Substitutions in a minibinder against a Burkholderiales thioesterase

The target is a thioesterase from Burkholderiales.

Target sequence: MKFETRKQIRFHHCDPAGIVFYPQYFYLLHEAQEDFLAHIGHPEHTLIAAGLGVPIVDLKTEFLGMCRYGDEIDISLNLTRLGNASIGMHYEIHSYPRPTDKGQGLKLRANSVVVCSEIPNGKVLGIPDGLRQALMPYLETKSKEEP

Starting binder sequence: SFYKEQEIYREVMREARRRGITSYRELKRRYVEALRRRPDLSEREKEQMIGNAESMFNMLIALAEN

Predicted complex (target, then binder):
Amino acid sequence: MKFETRKQIRFHHCDPAGIVFYPQYFYLLHEAQEDFLAHIGHPEHTLIAAGLGVPIVDLKTEFLGMCRYGDEIDISLNLTRLGNASIGMHYEIHSYPRPTDKGQGLKLRANSVVVCSEIPNGKVLGIPDGLRQALMPYLETKSKEEP
Amino acid sequence: SFYKEQEIYREVMREARRRGITSYRELKRRYVEALRRRPDLSEREKEQMIGNAESMFNMLIALAEN
Repeated sequence: MKFETRKQIRFHHCDPAGIVFYPQYFYLLHEAQEDFLAHIGHPEHTLIAAGLGVPIVDLKTEFLGMCRYGDEIDISLNLTRLGNASIGMHYEIHSYPRPTDKGQGLKLRANSVVVCSEIPNGKVLGIPDGLRQALMPYLETKSKEEP
Repeated sequence: SFYKEQEIYREVMREARRRGITSYRELKRRYVEALRRRPDLSEREKEQMIGNAESMFNMLIALAEN
């Protein structure tokens, strides 16, 4: 299953030419992670209050098109991996509304890894059972062939 | 942290504007070099940040030149 959240590109996201200056995409992706965790019943502020951090330890991004001031976008999120303590996340940013022909509203693809860690010491922790169960529906299927 | 990338990017872009530089190829070169010179970034952080920056600038170069 994929989670989606809608954002609007604001003035502060943009350089003087009115295009998003690239580090702002990373803040948008983190907002999408926060929205997702809230959607599945585990808001990040609640995890932090319980002593659990979900820091991003790796992020690899492919930029495919520009976003501009005033654009609406959908940020989609699904999971690529659930390890003992690690979560692989896949993001896409699409323009809203999505183009119907030629299909090229895709602006960005990214993969991140987060590692569940104890606050404040940074000790790696296993993903709590309740959180793992809530994440499972969003884990991608890895079938290579379909009947 | 994303804060370091934002700070470095803004510094490079401010200086580029003062010098009248508008080429995305030259902006890419300057930004990547600025990241490589940062003493407060680990080699892993530099690799990740440069990879992301090159992906973005390569997209901008392709759009501007075609």

All structures and effects on binding described here were predicted by computation, and none was measured in an experiment.

Trial 1. The first substitution was Q to R at position 48, in the binder's third helix. The glutamine lay against target strand residues D58 and L59 and made a hydrogen bond to the L59 backbone. Predicted binding was essentially unchanged, so the starting sequence remained the working design. The arginine only grazed target L59, and binder R44 lost its hydrogen bond to the backbone of target V57. Meanwhile, binder Y3 and Q6 gained contact with target Y27 and P23, respectively. These gains may have offset the losses, and no salt bridge formed between the new positive charge and target D58.

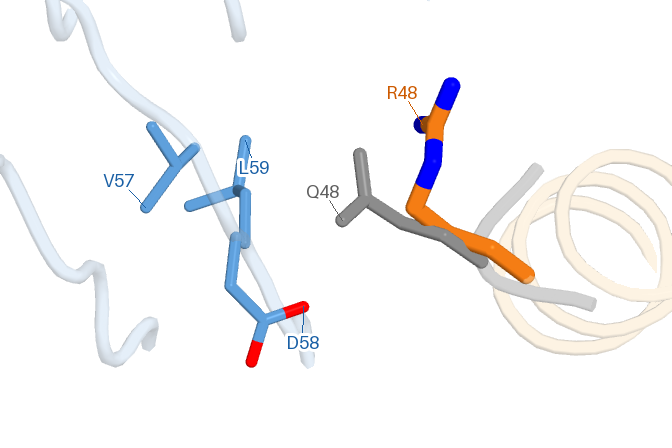
Q to R at position 48 beside target V57, D58 and L59, with the old side chain in gray, the new one in orange and the target's residues in blue. Dashes in these pictures mark polar contacts in a single prediction; the text goes by what most predictions agree on, which may be fewer bonds.

Trial 2. One turn along the same helix, N went to H at position 52. The asparagine touched target F26 and formed hydrogen bonds with T61, including its backbone. This substitution was predicted to improve binding greatly, and the variant became the working design. The histidine nestled among target Y22, F26, L59 and T61 and hydrogen bonded to the L59 backbone. An imidazole offers both a flat ring and polar nitrogens, which probably suited a spot where aromatic side chains meet an exposed strand backbone. The gain came even though binder Q48 lost contact with target D58 and binder S55 lost its bond to the T61 backbone.

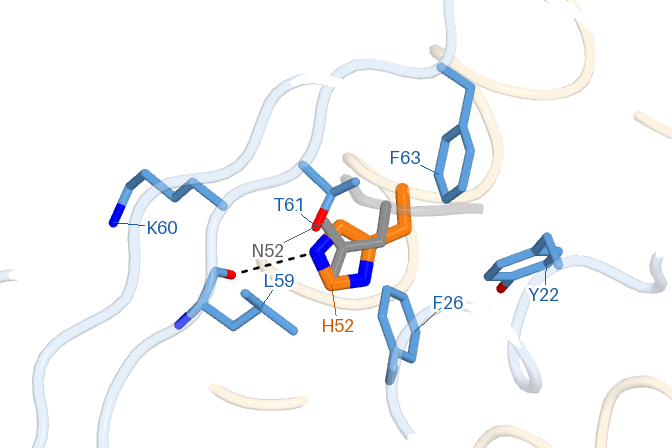
N to H at position 52, with target Y22, F26, L59, K60, T61 and F63.

Trial 3. Two substitutions came together, R to A at position 10 and M to Y at position 59. The arginine, in the first helix, rested on target F21, while the methionine, in the third, lay along target F63, L64, G65 and M66. The pair was predicted to impair binding severely and was dropped. The variant could not be placed reliably on the target, so there were no new contacts to interpret. Alanine may have left F21 uncovered, or a rigid tyrosine may have fitted poorly where a flexible chain had been, but the trial could not separate these possibilities.

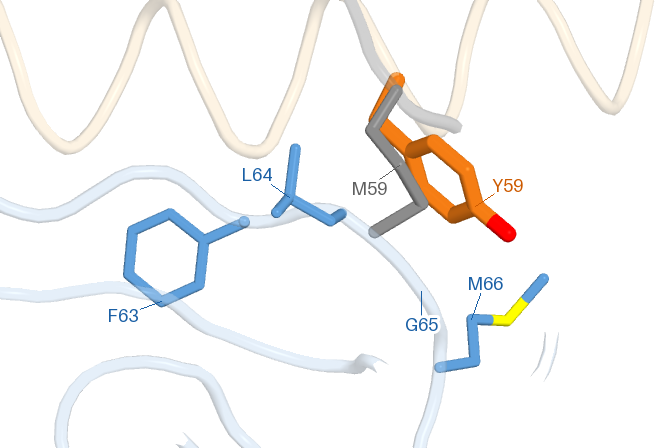
M to Y at position 59, with target F63, L64, G65 and M66.

Trial 4. Next was M to L at position 49, in the third helix, where the methionine had only marginal contact with target Y22. A large impairment of binding was predicted, and the working design kept its methionine. No dependable bound arrangement emerged, and the loss of so faint a contact does not explain that. One possibility is that the branched leucine disturbed the packing between the binder's own helices.

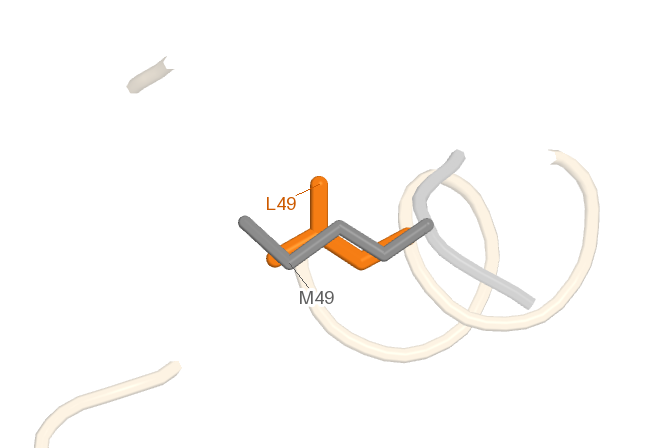
M to L at position 49, with no target residue near enough to be drawn.

Trial 5. The substitution here was H to Y at position 52. The histidine sat among target Y22, F26, L59 and T61, hydrogen bonded to the L59 backbone. Tyrosine was predicted to impair binding, so histidine stayed. The new ring kept the backbone bond and the contacts with Y22 and F26, but leaned on target F63 in place of L59 and T61. In the first helix, binder F2 traded target I56 and L59 for P23, Y3 lost its backbone hydrogen bond to target Y27, and Y9 gained a bond to target D15. Such distant changes suggest that the larger ring shifted the seating of the whole binder.

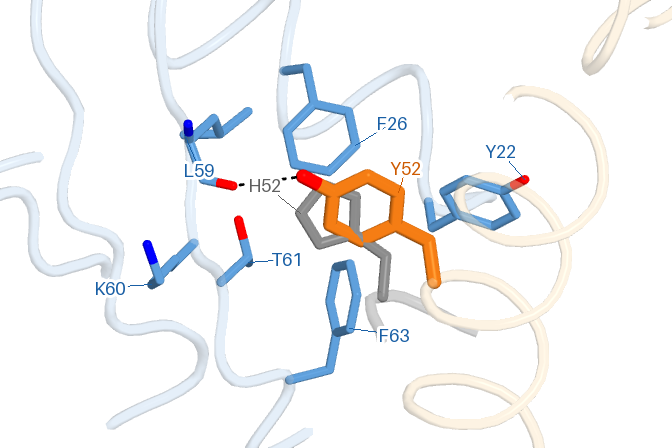
H to Y at position 52, with target Y22, F26, L59, K60, T61 and F63.

Trial 6. This trial put H to K at position 52, replacing the same ring that bridged target Y22 and F26 and the strand at L59 and T61. Binding was predicted to be heavily impaired, and the substitution was discarded. The lysine variant had no trustworthy position on the target. Lysine can donate hydrogen bonds, but it has no flat face to offer the aromatic residues, and partly burying its charge among them would probably be costly.

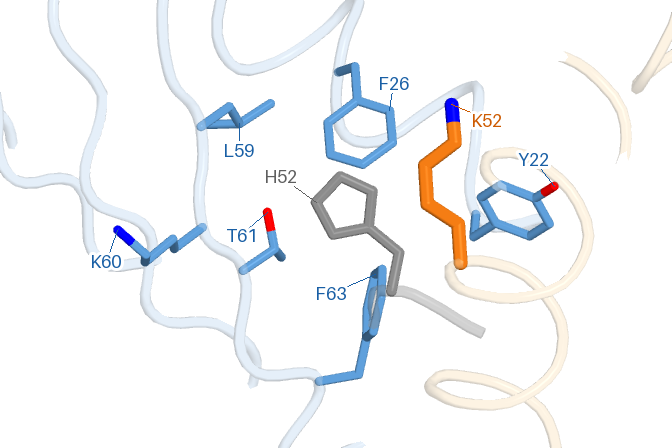
H to K at position 52, with target Y22, F26, L59, K60, T61 and F63.

Trial 7. The first helix received F to L at position 2 and R to M at position 17. The phenylalanine covered a hydrophobic patch of target F26, Y27, I56 and L59, and the arginine just brushed target P16. Together they were predicted to impair binding, and neither was kept. The methionine made fuller contact with P16, but of the phenylalanine's partners the leucine reached only F26. Reduced coverage of that patch is a plausible cause, although neither substitution was tested alone.

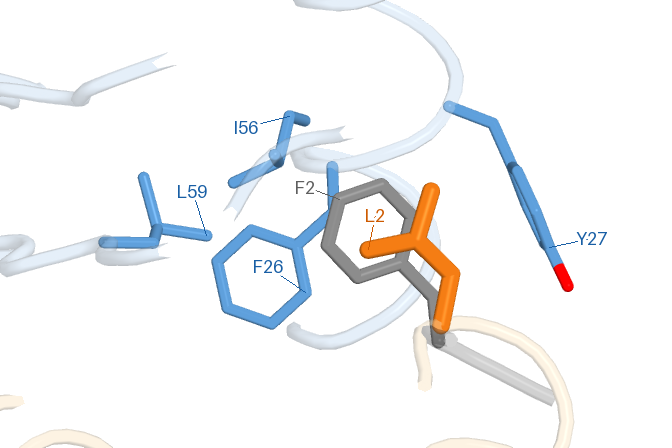
F to L at position 2, with target F26, Y27, I56 and L59.

Trial 8. In the third helix, A to G at position 53 was combined with M to L at position 59. The alanine was at the fringe of target Y22, and the methionine ran along target F63 through M66. The prediction was for improved binding, and both substitutions entered the working design. Glycine remained at the edge of Y22, leucine kept the methionine's partners, and binder M56 gained contact with target M66. Leucine may have covered that stretch with less flexibility to lose, or glycine may have let the helix settle closer. The contacts changed too little to say which mattered.

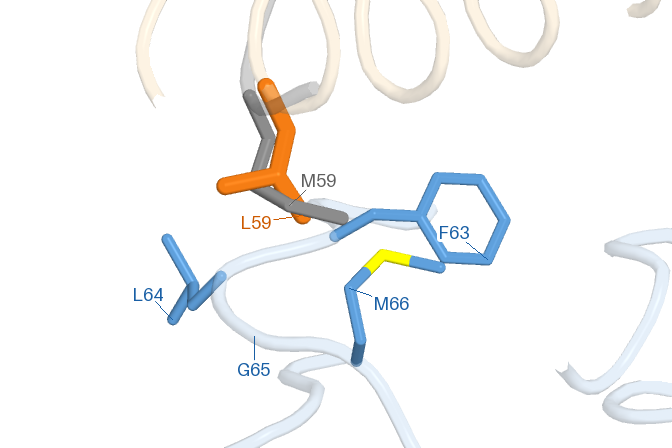
M to L at binder position 59, with target F63, L64, G65 and M66.

Trial 9. This variant carried Q to M at position 48 and H to N at position 52. The glutamine touched target L59 and bonded to its backbone. The histidine contacted target Y22, F26, L59 and T61, and in the current model its hydrogen bond went to T61. The combination was predicted to impair binding sharply and was set aside. Methionine lay against target D58 and L59 without a hydrogen bond. Asparagine bonded to T61 and to the L59 and T61 backbones, but its packing shrank to F26. Binder E5 also lost its packing against target Y22, Y31 its hydrogen bond to Y22, and R44 its salt bridge with target D58. The asparagine's hydrogen bonds apparently could not make up for these losses.

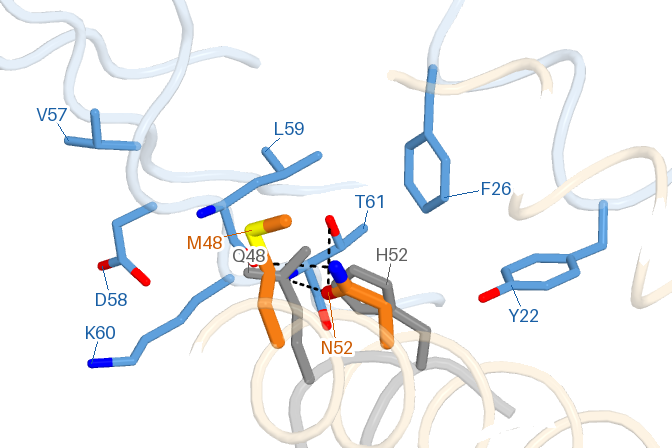
H to N at position 52 and Q to M at position 48, with target Y22, F26, V57, D58, L59, K60 and T61.

Trial 10. Q to M at position 48 was then made alone, again removing the amide that touched target L59 and bonded to its backbone. The predicted effect on binding was negligible, and the working design stayed as it was. Methionine contacted target D58 and L59, while binder H52 lost its bond to target T61 and binder M56 lost touch with target M66. As in trial 1, the backbone bond from position 48 seemed dispensable when another flexible side chain took its place. This substitution by itself therefore did not account for the result of trial 9.

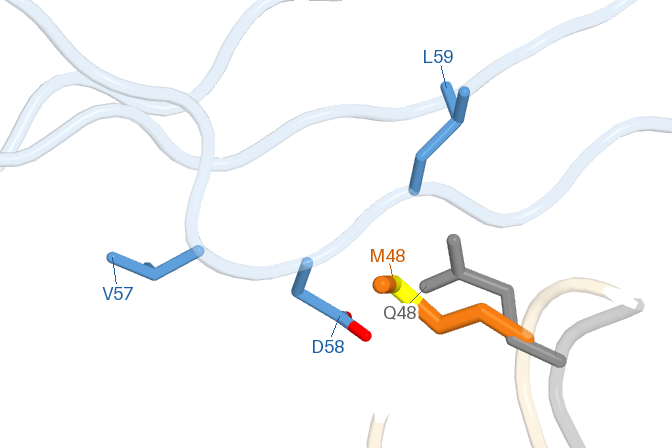
Q to M at position 48, with target V57, D58 and L59.

Trial 11. Another substitution at this site, Q to Y at position 48, replaced the glutamine that lay on target L59 and bonded to its backbone. It was predicted to impair binding markedly, so glutamine was retained. The tyrosine touched and hydrogen bonded to target D58 but left L59 altogether, and binder H52 lost its bond to target T61. That last loss had also occurred with methionine, so it was unlikely to be the whole reason. Glutamine, arginine and methionine are all slender and all kept at least some contact with L59, which suggests that a stiff, broad ring fitted poorly against this strand.

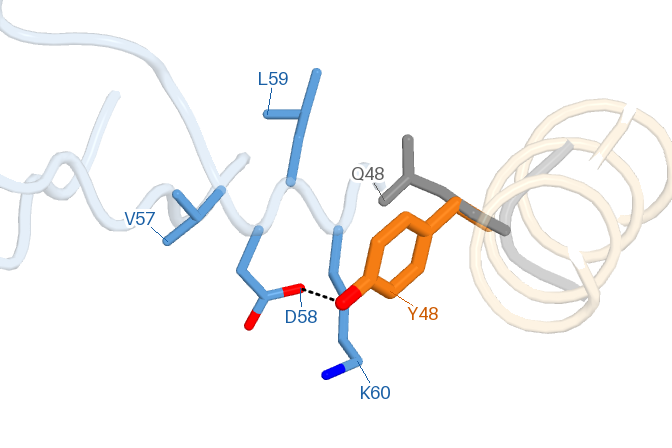
Q to Y at position 48, with target V57, D58, L59 and K60.

Trial 12. Tyrosines went in near both ends of the binder, F to Y at position 2 and L to Y at position 63. The phenylalanine covered target F26, Y27, I56 and L59, and the leucine made glancing contact with target M66. Predictions showed binding strongly impaired, and neither substitution was carried forward. Binder Y2 kept the phenylalanine's partners, Y63 pressed against M66, and Y3 gained contact with target Y27. The H52 bond to target T61 and the M56 contact with target M66 disappeared, but both had also gone in trial 10 at no clear cost. The contacts thus left the large drop unexplained.

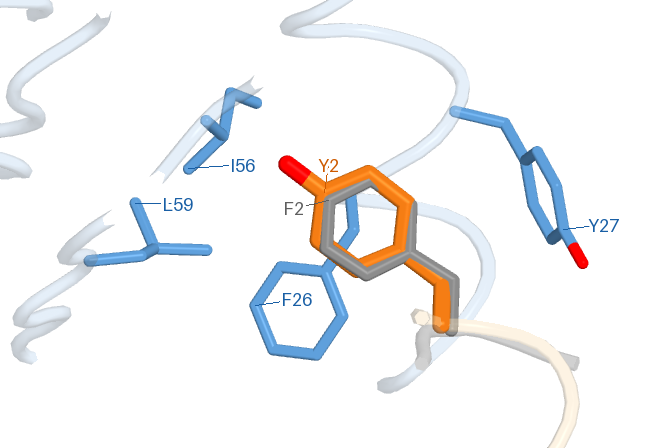
F to Y at position 2, with target F26, Y27, I56 and L59.

Trial 13. Y to F at position 31, in the second helix, was paired with H to V at position 52. The tyrosine leaned on target Y22 and hydrogen bonded to it, while the histidine contacted target Y22, F26, L59 and T61 and bonded to T61. A steep impairment of binding was predicted, leaving the working design unchanged. The modelled complex was too uncertain to read. Both substitutions removed hydrogen bonding groups near Y22, and valine is also short and poorly suited to helices, so either or both could have been responsible.

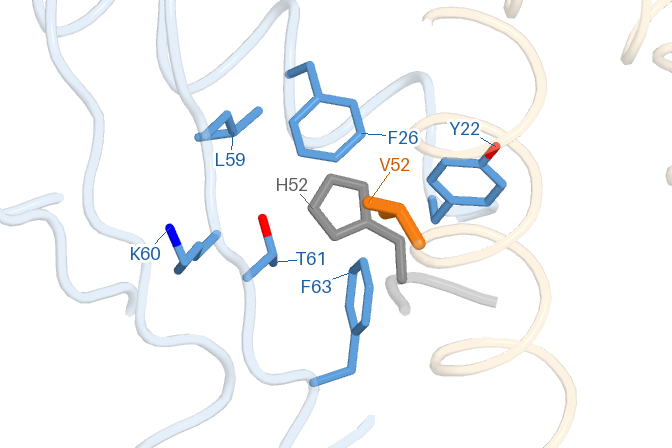
H to V at position 52, with target Y22, F26, L59, K60, T61 and F63.

Trial 14. H to N at position 52 was made by itself, restoring the starting residue in place of the ring that lay among target Y22, F26, L59 and T61. This was predicted to impair binding, though less than the pair in trial 9, and histidine was kept. Asparagine touched Y22 and F26 and bonded to the T61 backbone, but no longer had close packing with L59 or T61. It seemed able to supply the polar interaction without filling the site. Since the methionine at position 48 was neutral alone, the substitutions in trial 9 may have compounded each other.

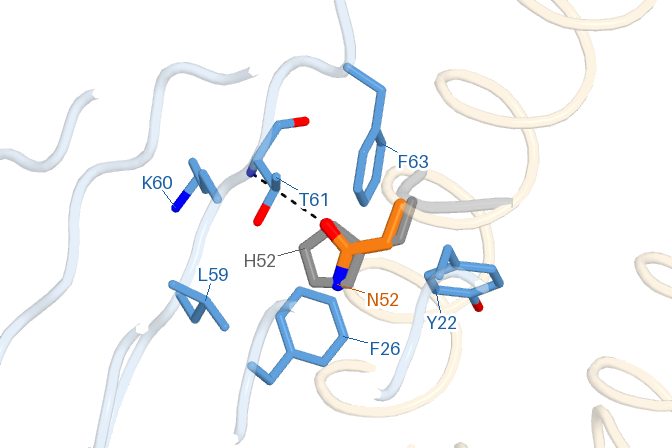
H to N at position 52, with target Y22, F26, L59, K60, T61 and F63.

Trial 15. The substitutions were Y to V at position 9 and G to Y at position 53. The tyrosine, in the first helix, spread over target F21, Y22 and P23, and the glycine was only just within reach of target Y22. The pair was predicted to impair binding drastically and was not adopted. No convincing placement on the target was found. Valine would cover much less of the F21 to P23 surface, and a tyrosine at position 53 could crowd a space previously occupied only by alanine or glycine. Their separate effects remained unknown.

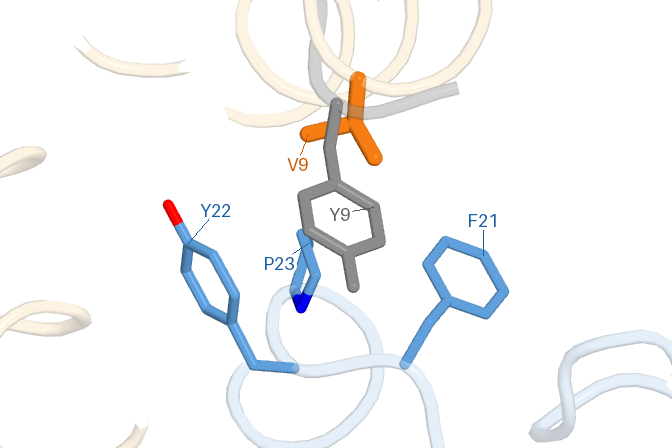
Y to V at position 9, with the variant laid onto the earlier design's pose beside target F21, Y22 and P23.

Trial 16. Q to E at position 6, in the first helix, came with M to A at position 56, in the third. The glutamine touched target F21 and P23 and hydrogen bonded to Q24, and the methionine contacted target Y22, F63 and M66. These substitutions were predicted to improve binding, and both joined the working design. Glutamate lost P23 but kept F21 and Q24, and added contact and a hydrogen bond with target Y27. Binder F2 gained a backbone bond to Y27, and Y3 came to rest against it too. Alanine still reached Y22 and F63, though not M66. A carboxylate is a good acceptor for a tyrosine hydroxyl, so a firmer hold on Y27 may have helped, but the smaller residue at position 56 could also have eased the fit.

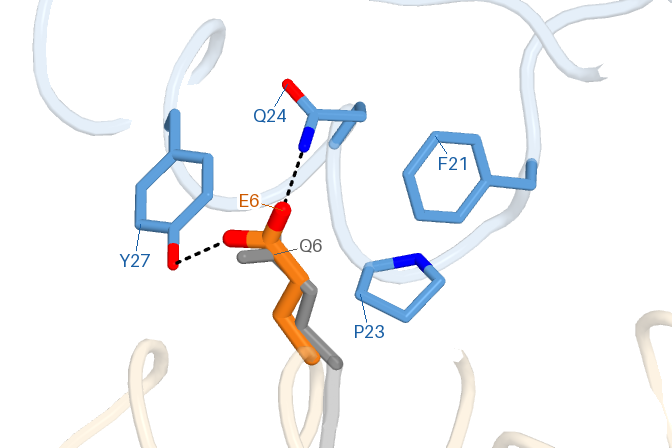
Q to E at position 6, with target F21, P23, Q24 and Y27.

Trial 17. The substitution was F to K at position 2. The phenylalanine covered target F26, Y27, I56 and L59, and its backbone hydrogen bonded to Y27. Lysine was predicted to impair binding, and phenylalanine stayed. The new side chain touched Y27 and found a hydrogen bond to target H30, but gave up F26, I56 and L59. An exposed polar bond was probably poor compensation for uncovering hydrophobic surface, which would also fit the reduced coverage seen with leucine in trial 7.

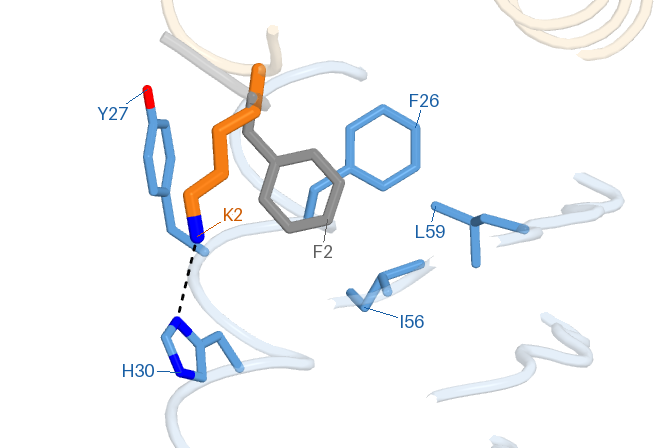
F to K at position 2, with target F26, Y27, H30, I56 and L59.

The best design overall was the one from trial 16. It differed from the start by Q to E at position 6, N to H at position 52, A to G at position 53, M to A at position 56 and M to L at position 59. Its interface was modelled with confidence, and its predicted binding was greatly improved.

Final binder sequence: SFYKEEEIYREVMREARRRGITSYRELKRRYVEALRRRPDLSEREKEQMIGHGESAFNLLIALAEN

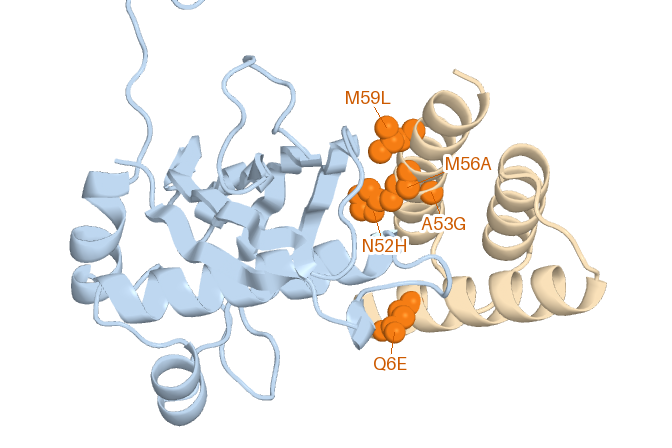
The whole final complex, with the target in pale blue, the binder in pale orange and the side chains that differ from the start as orange spheres.

The predictions favor a binder that covers the target's aromatic surface at F21, Y22, F26 and Y27 while hydrogen bonding to the neighboring strand from V57 to F63. The clearest preference is for histidine at binder position 52, a compact polar ring that reaches both features. Asparagine, tyrosine and lysine were each predicted to do worse there. Position 2 favors phenylalanine over lysine, probably because it covers target F26, Y27, I56 and L59. Position 48 accepts flexible glutamine, arginine or methionine, but disfavors tyrosine.

With less certainty, because they arrived in pairs, the predictions favor glutamate at position 6 beside target Q24 and Y27, small residues at positions 53 and 56, and leucine at position 59 against target F63 through G65. Binder Y9, R10 and Y31 around target F21 and Y22 look worth keeping, though none was changed alone, as does the untested R44 salt bridge to target D58. The predictions argue against adding bulky rings along the third helix, trading hydrophobic coverage for a polar bond, or assuming that a residue with little target contact, such as binder M49, is free to change.